The target was mosquito Venom allergen-1.

Target sequence: MAYGKGKMVLLLAVLVAAAMKTTEAQDYCNPDLCDPGDAHIGCNNPGGFTSNCPEGAQVIEVTEEYKKIMLDEHNKYRSTVATGGVKWLPKAKQMTTMTWDDELAKMAQLNANRCVQKHDACHNTDTIRYSGQNLNHIKTTAPSIDNIPQVIKDLISSWWDERLDVNSRMVNSMYDPGKHTMIFHFAVMAADKSNKLGCAMSQWSDNGDPFLYLVCNYSFTDFVGLPMYAAGDPCTGCTTGCNSAYEGLCNPDEPVSVPF

Starting minibinder sequence: MLFFYVDENNNVIFEGDDGTIMIIKNIEDDEDFDRLKEAAEELYELQKSGDHNSPEAYKLRYRIQKLIQRVYEERYQESDDEIE

Computed backbone of the complex, before any changes:
Amino acid sequence: MAYGKGKMVLLLAVLVAAAMKTTEAQDYCNPDLCDPGDAHIGCNNPGGFTSNCPEGAQVIEVTEEYKKIMLDEHNKYRSTVATGGVKWLPKAKQMTTMTWDDELAKMAQLNANRCVQKHDACHNTDTIRYSGQNLNHIKTTAPSIDNIPQVIKDLISSWWDERLDVNSRMVNSMYDPGKHTMIFHFAVMAADKSNKLGCAMSQWSDNGDPFLYLVCNYSFTDFVGLPMYAAGDPCTGCTTGCNSAYEGLCNPDEPVSVPF
Amino acid sequence: MLFFYVDENNNVIFEGDDGTIMIIKNIEDDEDFDRLKEAAEELYELQKSGDHNSPEAYKLRYRIQKLIQRVYEERYQESDDEIE
């Protein structure tokens, strides 16, 4: 009887040690994640704000409410594209529904912690090898930034508004027309293969003016010279059917395959 | 044919099959632009050799896309400041 108790304790300790080895976090220092010479934002990054950040920089926690807004705004705009709601652009036959990805959000937060609106060199993961990114900010002379839900909507709407400079040729082979605004934020939002989203926000004071920084990371991005999305009648390319929550989008479990 | 190349003024050029031309103007002393130019030259060599659909070419297009976005993001911040 004491015999079995000793063996059970030893077996449990071995199983715990084995489980701990198999639950290790992703190695962001893996050179295969990035182009040669690029530093991955997550490699040797303890988290927290960088030393160039102003005193009092803060994370704005992306609550479940904020996640829902970020997802709903992206999926609403993707649905608008897919169903022909942008009259001068083609409908999309396989526009995916975006769902939240905590790892993408973690990578976005590491960028947001630098207190500068600039793309980091690499934020890919083992399963997301062509990650996209959109950046935006608001700065105000008011004493605080109020109504964060509306600020999120307005910042994402700013990316969507680039559609006014997009034509059907750009959908079939992406390029920037060289106007007053770029179109790459819209293109990233409208990429049919991008089915995951993760965003982060930080705030600080810029010479007494509140500054809010939004970073969104995506599971895919468009490339200059390649399509943004496959044109065609909505959902006709979906293997999972149409999403009843967002007209013209594939269901959230629609498989995505990217080259290489 | 999808062409990336560098012109005589060190601009990075994209030419689409429909005659579309996208010009990314040279930026002196900009590390991201220098890397964009190098990537465009590398992709041009792959395209001339007929290897434009390889895994290497696809990864190079991704690198080019990231670098374009970095260069454009800096450019847009400067324009936004001037307008406001």

Every structure and every effect on binding here was computed, not measured.

## Variant 1

We began with Y58M/R63V, both in the binder's second helix. Tyr58 rested against the target's Tyr130, Phe223, Pro259 and Phe260, while Arg63 formed a salt bridge with target Asp35.

The pair was predicted to impair binding, so the starting sequence remained our working design. Met58 reached target Leu226 but lost Tyr130 and Phe260, and Val63 only grazed Asp35. Losing the aromatic ring, the charge pair or both could have been responsible.

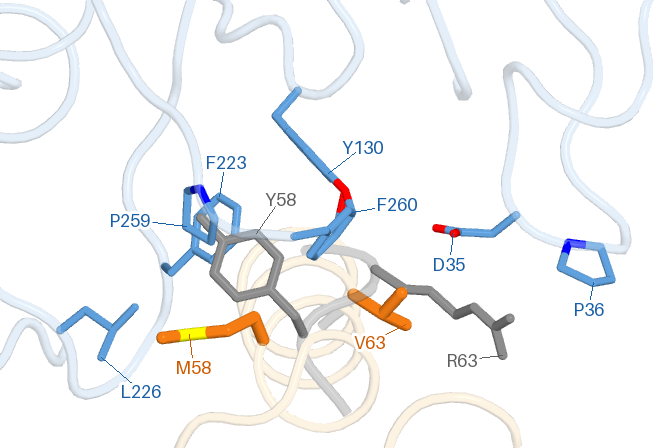
Y58M/R63V near target Asp35, Tyr130, Phe223 and Phe260, with old side chains gray, new ones orange and target residues blue. Only one of the repeated predictions is pictured each time, with dashes for its possible hydrogen bonds; only those that persist from model to model count as bonds in the text.

## Variant 2

Next came P55E/I68T/I83L. In the second helix, Pro55 touched target Phe260 and Ile68 touched target Phe184; Ile83, in the binder's tail, had no lasting partner.

This variant scored above the start and became the working design. Glu55 still lay against Phe260, while Thr68 and Leu83 made no stable contact. Elsewhere, binder Ile21 picked up target Tyr175 as binder Thr20 let it go. These contacts offered no clear explanation for the gain.

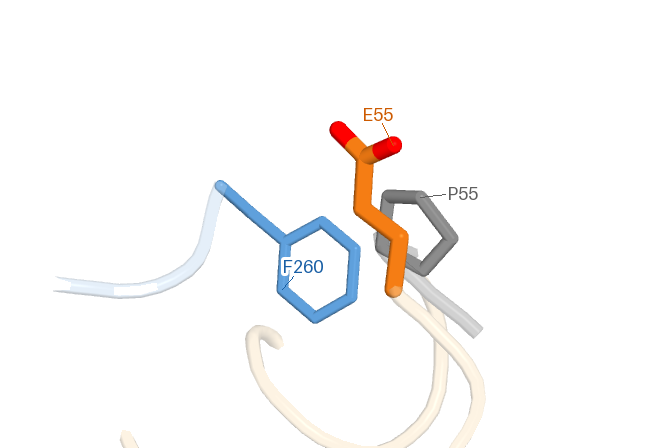
P55E beside target Phe260.

## Variant 3

I21K/M22V/Q65F involved two regions. On the binder's third strand, Ile21 contacted target Tyr175, and Met22 target Asp176 and Pro177. On the second helix, Gln65 met target Met174 and Phe184.

Predicted binding was essentially unchanged, and the mutations were left behind. Phe65 added the target's Val188, Thr221 and Asp222, and Val22 took up Tyr175, but Lys21 disengaged. Gains and losses may have cancelled.

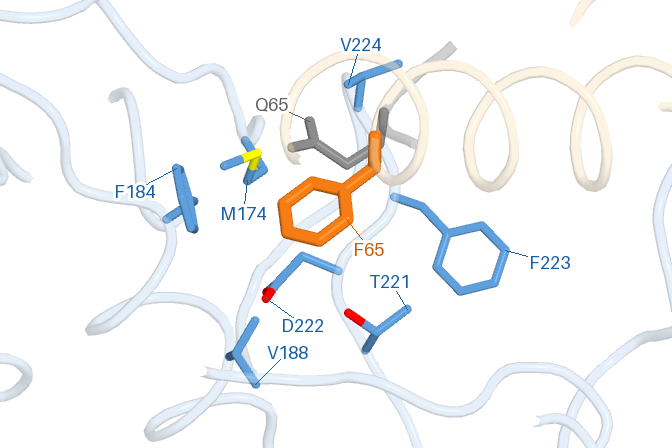
Q65F among target Met174, Phe184, Val188, Thr221 and Asp222.

## Variant 4

Then we had L2F/K59E/E73A. Leu2, near the binder's amino terminus, leaned on target Tyr175. In the second helix, Lys59 brushed target Tyr130 and Phe260, while Glu73 lay against target Lys118 and His119, hydrogen-bonding to the latter's backbone.

The result fell far below the working design. Phe2 added target Ser173, but Ala73 held nothing. Glu59 gained a salt bridge to target Arg129 and a hydrogen bond to Tyr130, yet sat near the negative charge of target Asp35. That repulsion and the loss of Glu73 plausibly outweighed the new bonds.

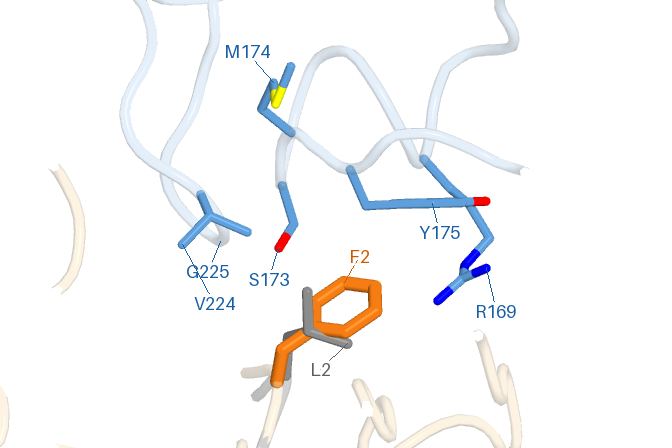
L2F near target Ser173, Tyr175 and Val224.

## Variant 5

Y58M/Q65F paired two mutations we had already met. Binder Tyr58 now nestled among the target's Tyr130, Phe223, Leu226, Pro259 and Phe260, and Gln65 still touched target Met174 and Phe184.

Together they were predicted to impair binding. Phe65 spread over more of the target, but Met58 again lost Tyr130. A flexible methionine probably filled this aromatic cluster less well than a broad, flat ring.

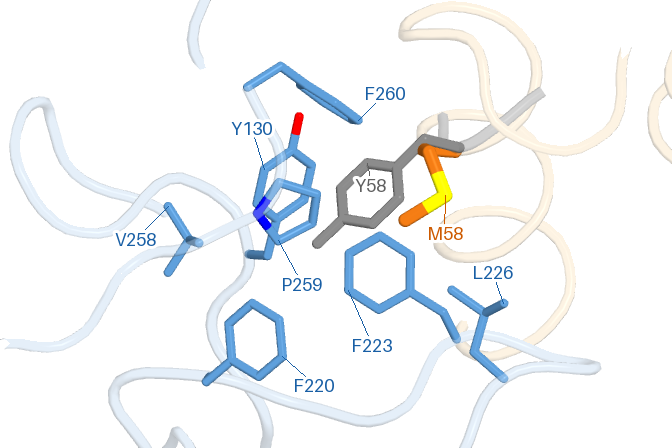
Y58M amid target Tyr130, Phe223, Leu226, Pro259 and Phe260.

## Variant 6

In L2F/R70L, the binder leucine beside target Tyr175 changed along with Arg70 of the second helix. That arginine paired with target Asp38 and hydrogen-bonded to the backbone of target Ala121.

The variant scored about level with the working design, which stayed in place. Phe2 extended to target Val224 and Gly225, and Leu70 settled against target Lys118. Extra packing may have offset the missing polar bonds.

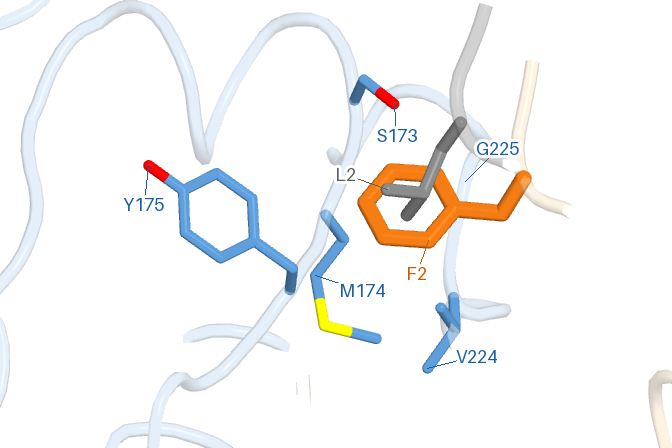
L2F beside target Tyr175, Val224 and Gly225.

## Variant 7

R35Q/E55F/Y58R brought in the binder's first helix, where Arg35 formed a salt bridge with target Asp38 and bonded to the backbone of target Pro36. Binder Glu55 touched target Phe260, and Tyr58 occupied the aromatic cluster.

Here the predicted impairment was large. Gln35 scarcely reached Asp38, Phe55 found no new partner, and Arg58 lost target Tyr130 and Leu226. Placing a charge among those hydrophobic side chains was probably costly, although it was not tested alone.

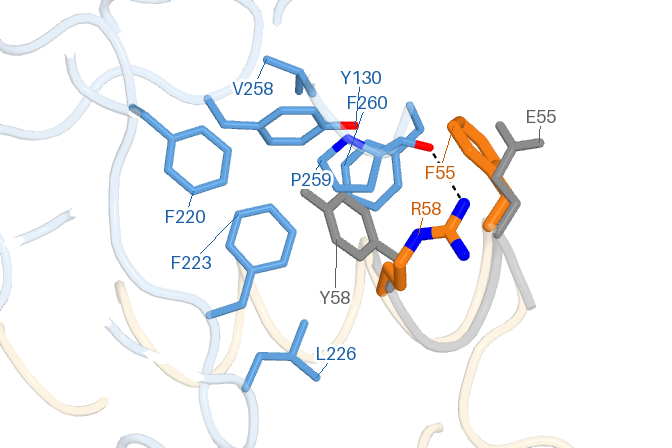
E55F/Y58R with target Tyr130, Phe223, Pro259 and Phe260.

## Variant 8

K66M/Q69H took us to the middle of the second helix. Lys66 bridged the target's Asp35 and Asp38 and bonded to its Ala121 backbone. Gln69 hydrogen-bonded to target His119 and touched target Phe184.

This pair scored below the working design. Met66 made only glancing contacts, His69 kept both neighbors without the hydrogen bond, and the binder shifted on the target. Removing polar links from adjacent helical turns may have loosened its seating.

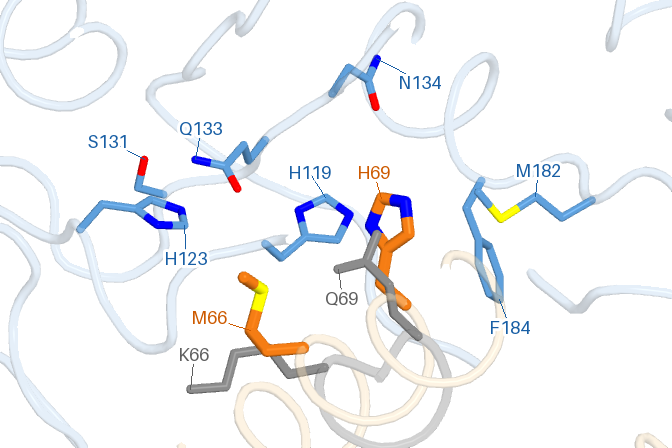
K66M/Q69H near target His119, His123, Ser131 and Phe184.

## Variant 9

Y58L/Y72A replaced two tyrosines of the second helix. Tyr58 sat in the aromatic cluster, while Tyr72 lay along the target loop from Asp176 to Gly178, hydrogen-bonding to its backbone.

Binding was predicted to be impaired. Leu58 missed target Tyr130 and Leu226, and Ala72 gave up the loop, merely skimming target Phe184. Both smaller side chains seemed to lack the reach of tyrosine.

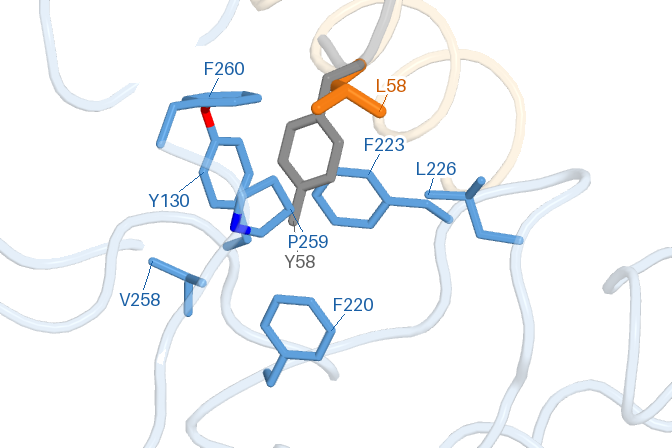
Y58L facing target Tyr130, Phe223, Leu226 and Phe260.

## Variant 10

With D18E/N53V we moved to the binder's loops. Asp18 had no consistent contact in this comparison, and Asn53 only just reached target Phe260.

The prediction hardly moved, and neither mutation was kept. The longer Glu18 formed a salt bridge with target Arg169, while Val53 grazed target Leu226 and Phe260. A peripheral salt bridge may have been worth little because water competes for both charges.

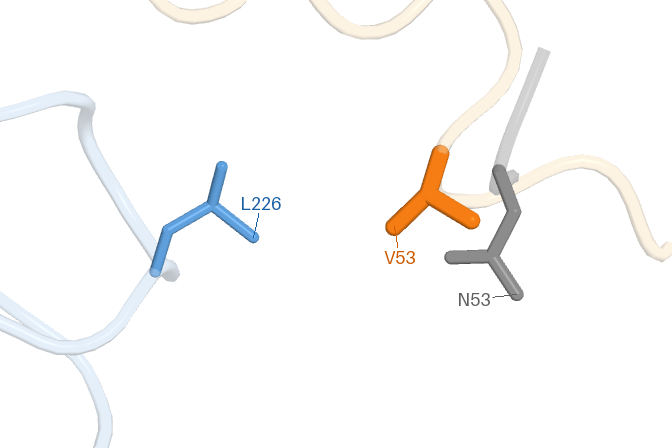
N53V next to target Leu226.

## Variant 11

Y58I/K66H/E73Y ran along the second helix. Tyr58 filled the aromatic cluster, Lys66 paired with target Asp35 and Asp38, and Glu73 held target Lys118 and His119.

The combination scored below the working design. Ile58 lost target Tyr130 and Leu226. His66 hydrogen-bonded to Asp38 but made neither salt bridge, and Tyr73 traded its backbone bond for one to target His185. The new interactions apparently could not repay those surrendered.

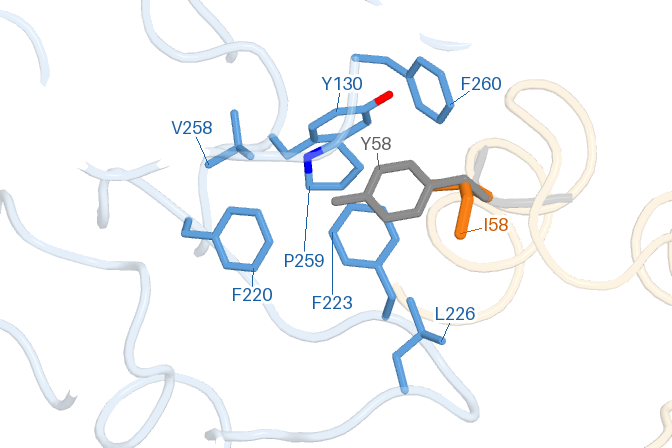
Y58I among target Tyr130, Phe223, Pro259 and Phe260.

## Variant 12

R35F/Y58A returned to the binder arginine that held target Pro36 and Asp38, and to the tyrosine in the cluster.

These mutations were predicted to impair binding severely. Phe35 had no stable partner, and Ala58 retained only target Phe223 and Phe260. Cutting the ring back to a methyl group probably left a gap, with the lost salt bridge possibly adding to the cost.

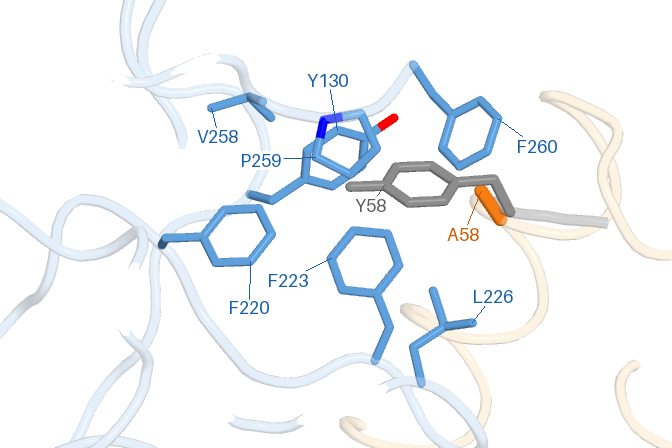
Y58A with target Tyr130, Phe223, Leu226, Pro259 and Phe260.

## Variant 13

What about R35H/R63N/K66N? All three original binder residues formed salt bridges to the target's acidic loop: Arg35 to Asp38, Arg63 to Asp35, and Lys66 to both.

The variant scored roughly the same as the working design and was not adopted. His35 disengaged, Asn63 rested on target Asp35, and Asn66 barely reached it. The contacts did not explain this tolerance, but it cautioned us against blaming earlier losses on those salt bridges alone.

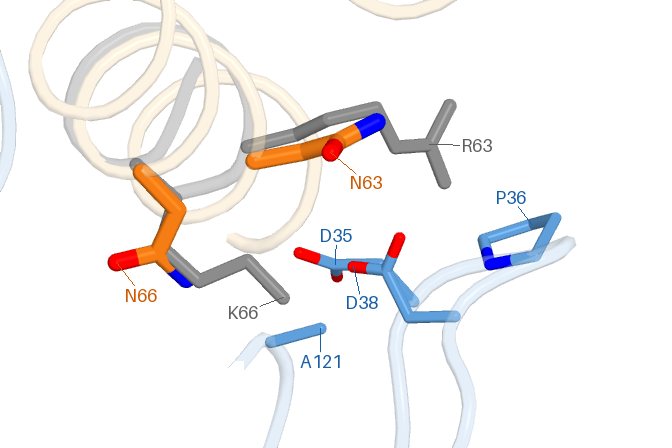
R63N/K66N near target Asp35, Pro36, Asp38 and Ala121.

## Variant 14

T20E/M22V altered the third strand and the loop before it. Binder Thr20 had no persistent contact, and Met22 lay against target Asp176 and Pro177.

This pair was predicted to improve binding and was carried into the working design. Val22 now contacted target Tyr175, while Glu20 had no regular partner. Valine favors strands and may have suited the neighboring ring. It had brought no net gain in variant 3, however, and we could not separate its effect from that of Glu20.

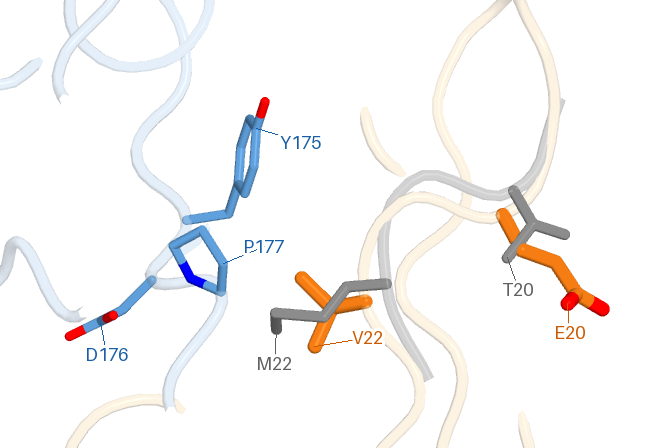
T20E/M22V beside target Tyr175, Asp176 and Pro177.

## Variant 15

On this new background, Y58M/Q65F came up again. Binder Tyr58 still sat in its cluster, and Gln65 against target Met174 and Phe184.

Once more the pair scored below the working design. Phe65 broadened its contacts and binder Glu20 paired with target Arg169, but Met58 lost both target Tyr130 and Phe223. Poorer aromatic packing remained the likeliest explanation.

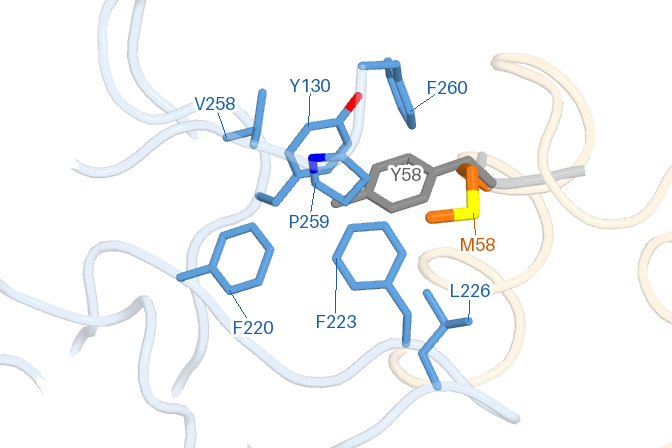
Y58M near target Tyr130, Phe223, Leu226 and Phe260.

## Variant 16

Q65F/Y72M/Y76R changed the later turns of the second helix. Gln65 touched target Met174 and Phe184, Tyr72 bonded to the backbone of target Asp176 and Pro177, and Tyr76 covered target Gly178, Lys179 and Met182.

The prediction was impaired binding. Met72 made no such hydrogen bonds, and Arg76 kept only Met182. Although Phe65 again gained neighbors, a reduced hold on this target loop probably mattered more.

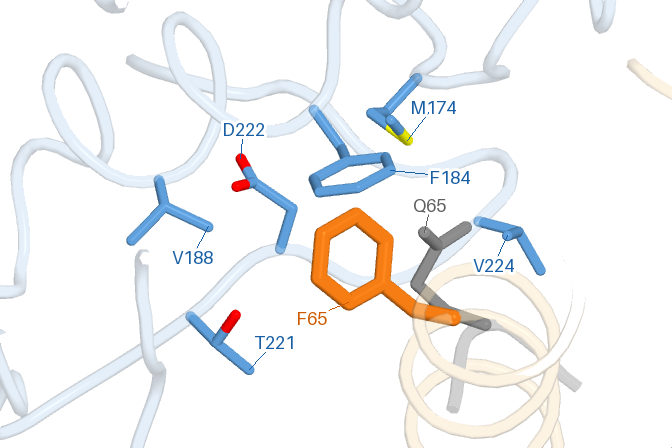
Q65F surrounded by target Met174, Phe184, Val188, Thr221 and Asp222.

## Variant 17

R35K/R70I replaced two binder arginines that shared target Asp38. Arg35 also bonded to the target backbone at Pro36, and Arg70 at Ala121.

The variant came in below the working design. Lys35 preserved its salt bridge without the backbone bond, Ile70 simply leaned on target His119, and binder Gln65 lost target Phe184. Since each arginine had been replaced before without a net penalty, the lost bonds were an incomplete explanation. Perhaps isoleucine, branched close to the backbone, suited the helix less than leucine had.

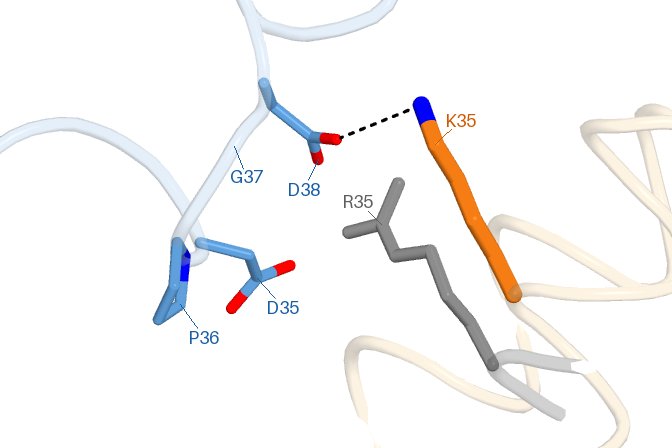
R35K beside target Asp35, Pro36, Gly37 and Asp38.

## What the predictions favored

The best design overall was variant 14, which carried T20E/M22V/P55E/I68T/I83L. It scored above the start, and its interface was modelled with confidence.

Final sequence: MLFFYVDENNNVIFEGDDGEIVIIKNIEDDEDFDRLKEAAEELYELQKSGDHNSEEAYKLRYRIQKLTQRVYEERYQESDDELE

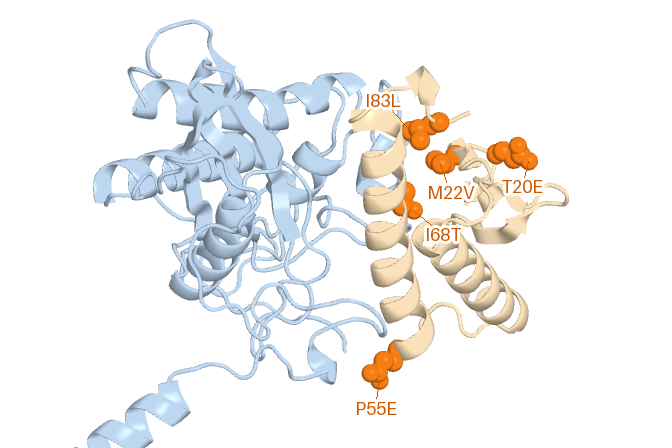
The final complex, with the target pale blue, the binder pale orange and side chains that differ from the start as orange spheres.

So what did this target want? The binder's second helix carried most of the interface, and the predictions most consistently favored its Tyr58, set among target Tyr130, Phe223, Leu226, Pro259 and Phe260. Every replacement lost Tyr130 and scored lower, though always alongside other mutations. Variants that removed binder Tyr72 and its backbone hydrogen bonds, its neighbor Tyr76, or the polar Gln69 or Glu73 facing target His119 also scored lower. Binder Arg61 and Tyr62 both contacted target Phe223 but were never varied.

Beside the helix, the favored design presented hydrophobic side chains: Leu2, Ile21 and Val22 to target Tyr175, and Phe4 and Phe14 to target Val224. Positive residues at binder positions 35, 63, 66 and 70 complemented the target's Asp35 and Asp38, although none appeared indispensable.

The predictions argued against small, aliphatic or charged residues at binder position 58, against stripping out the later tyrosines and, more tentatively, against an acid at position 59 near target Asp35. Nor did they reward contacts for their own sake: phenylalanine at binder position 65 touched more of the target every time, yet no variant carrying it scored above the working design.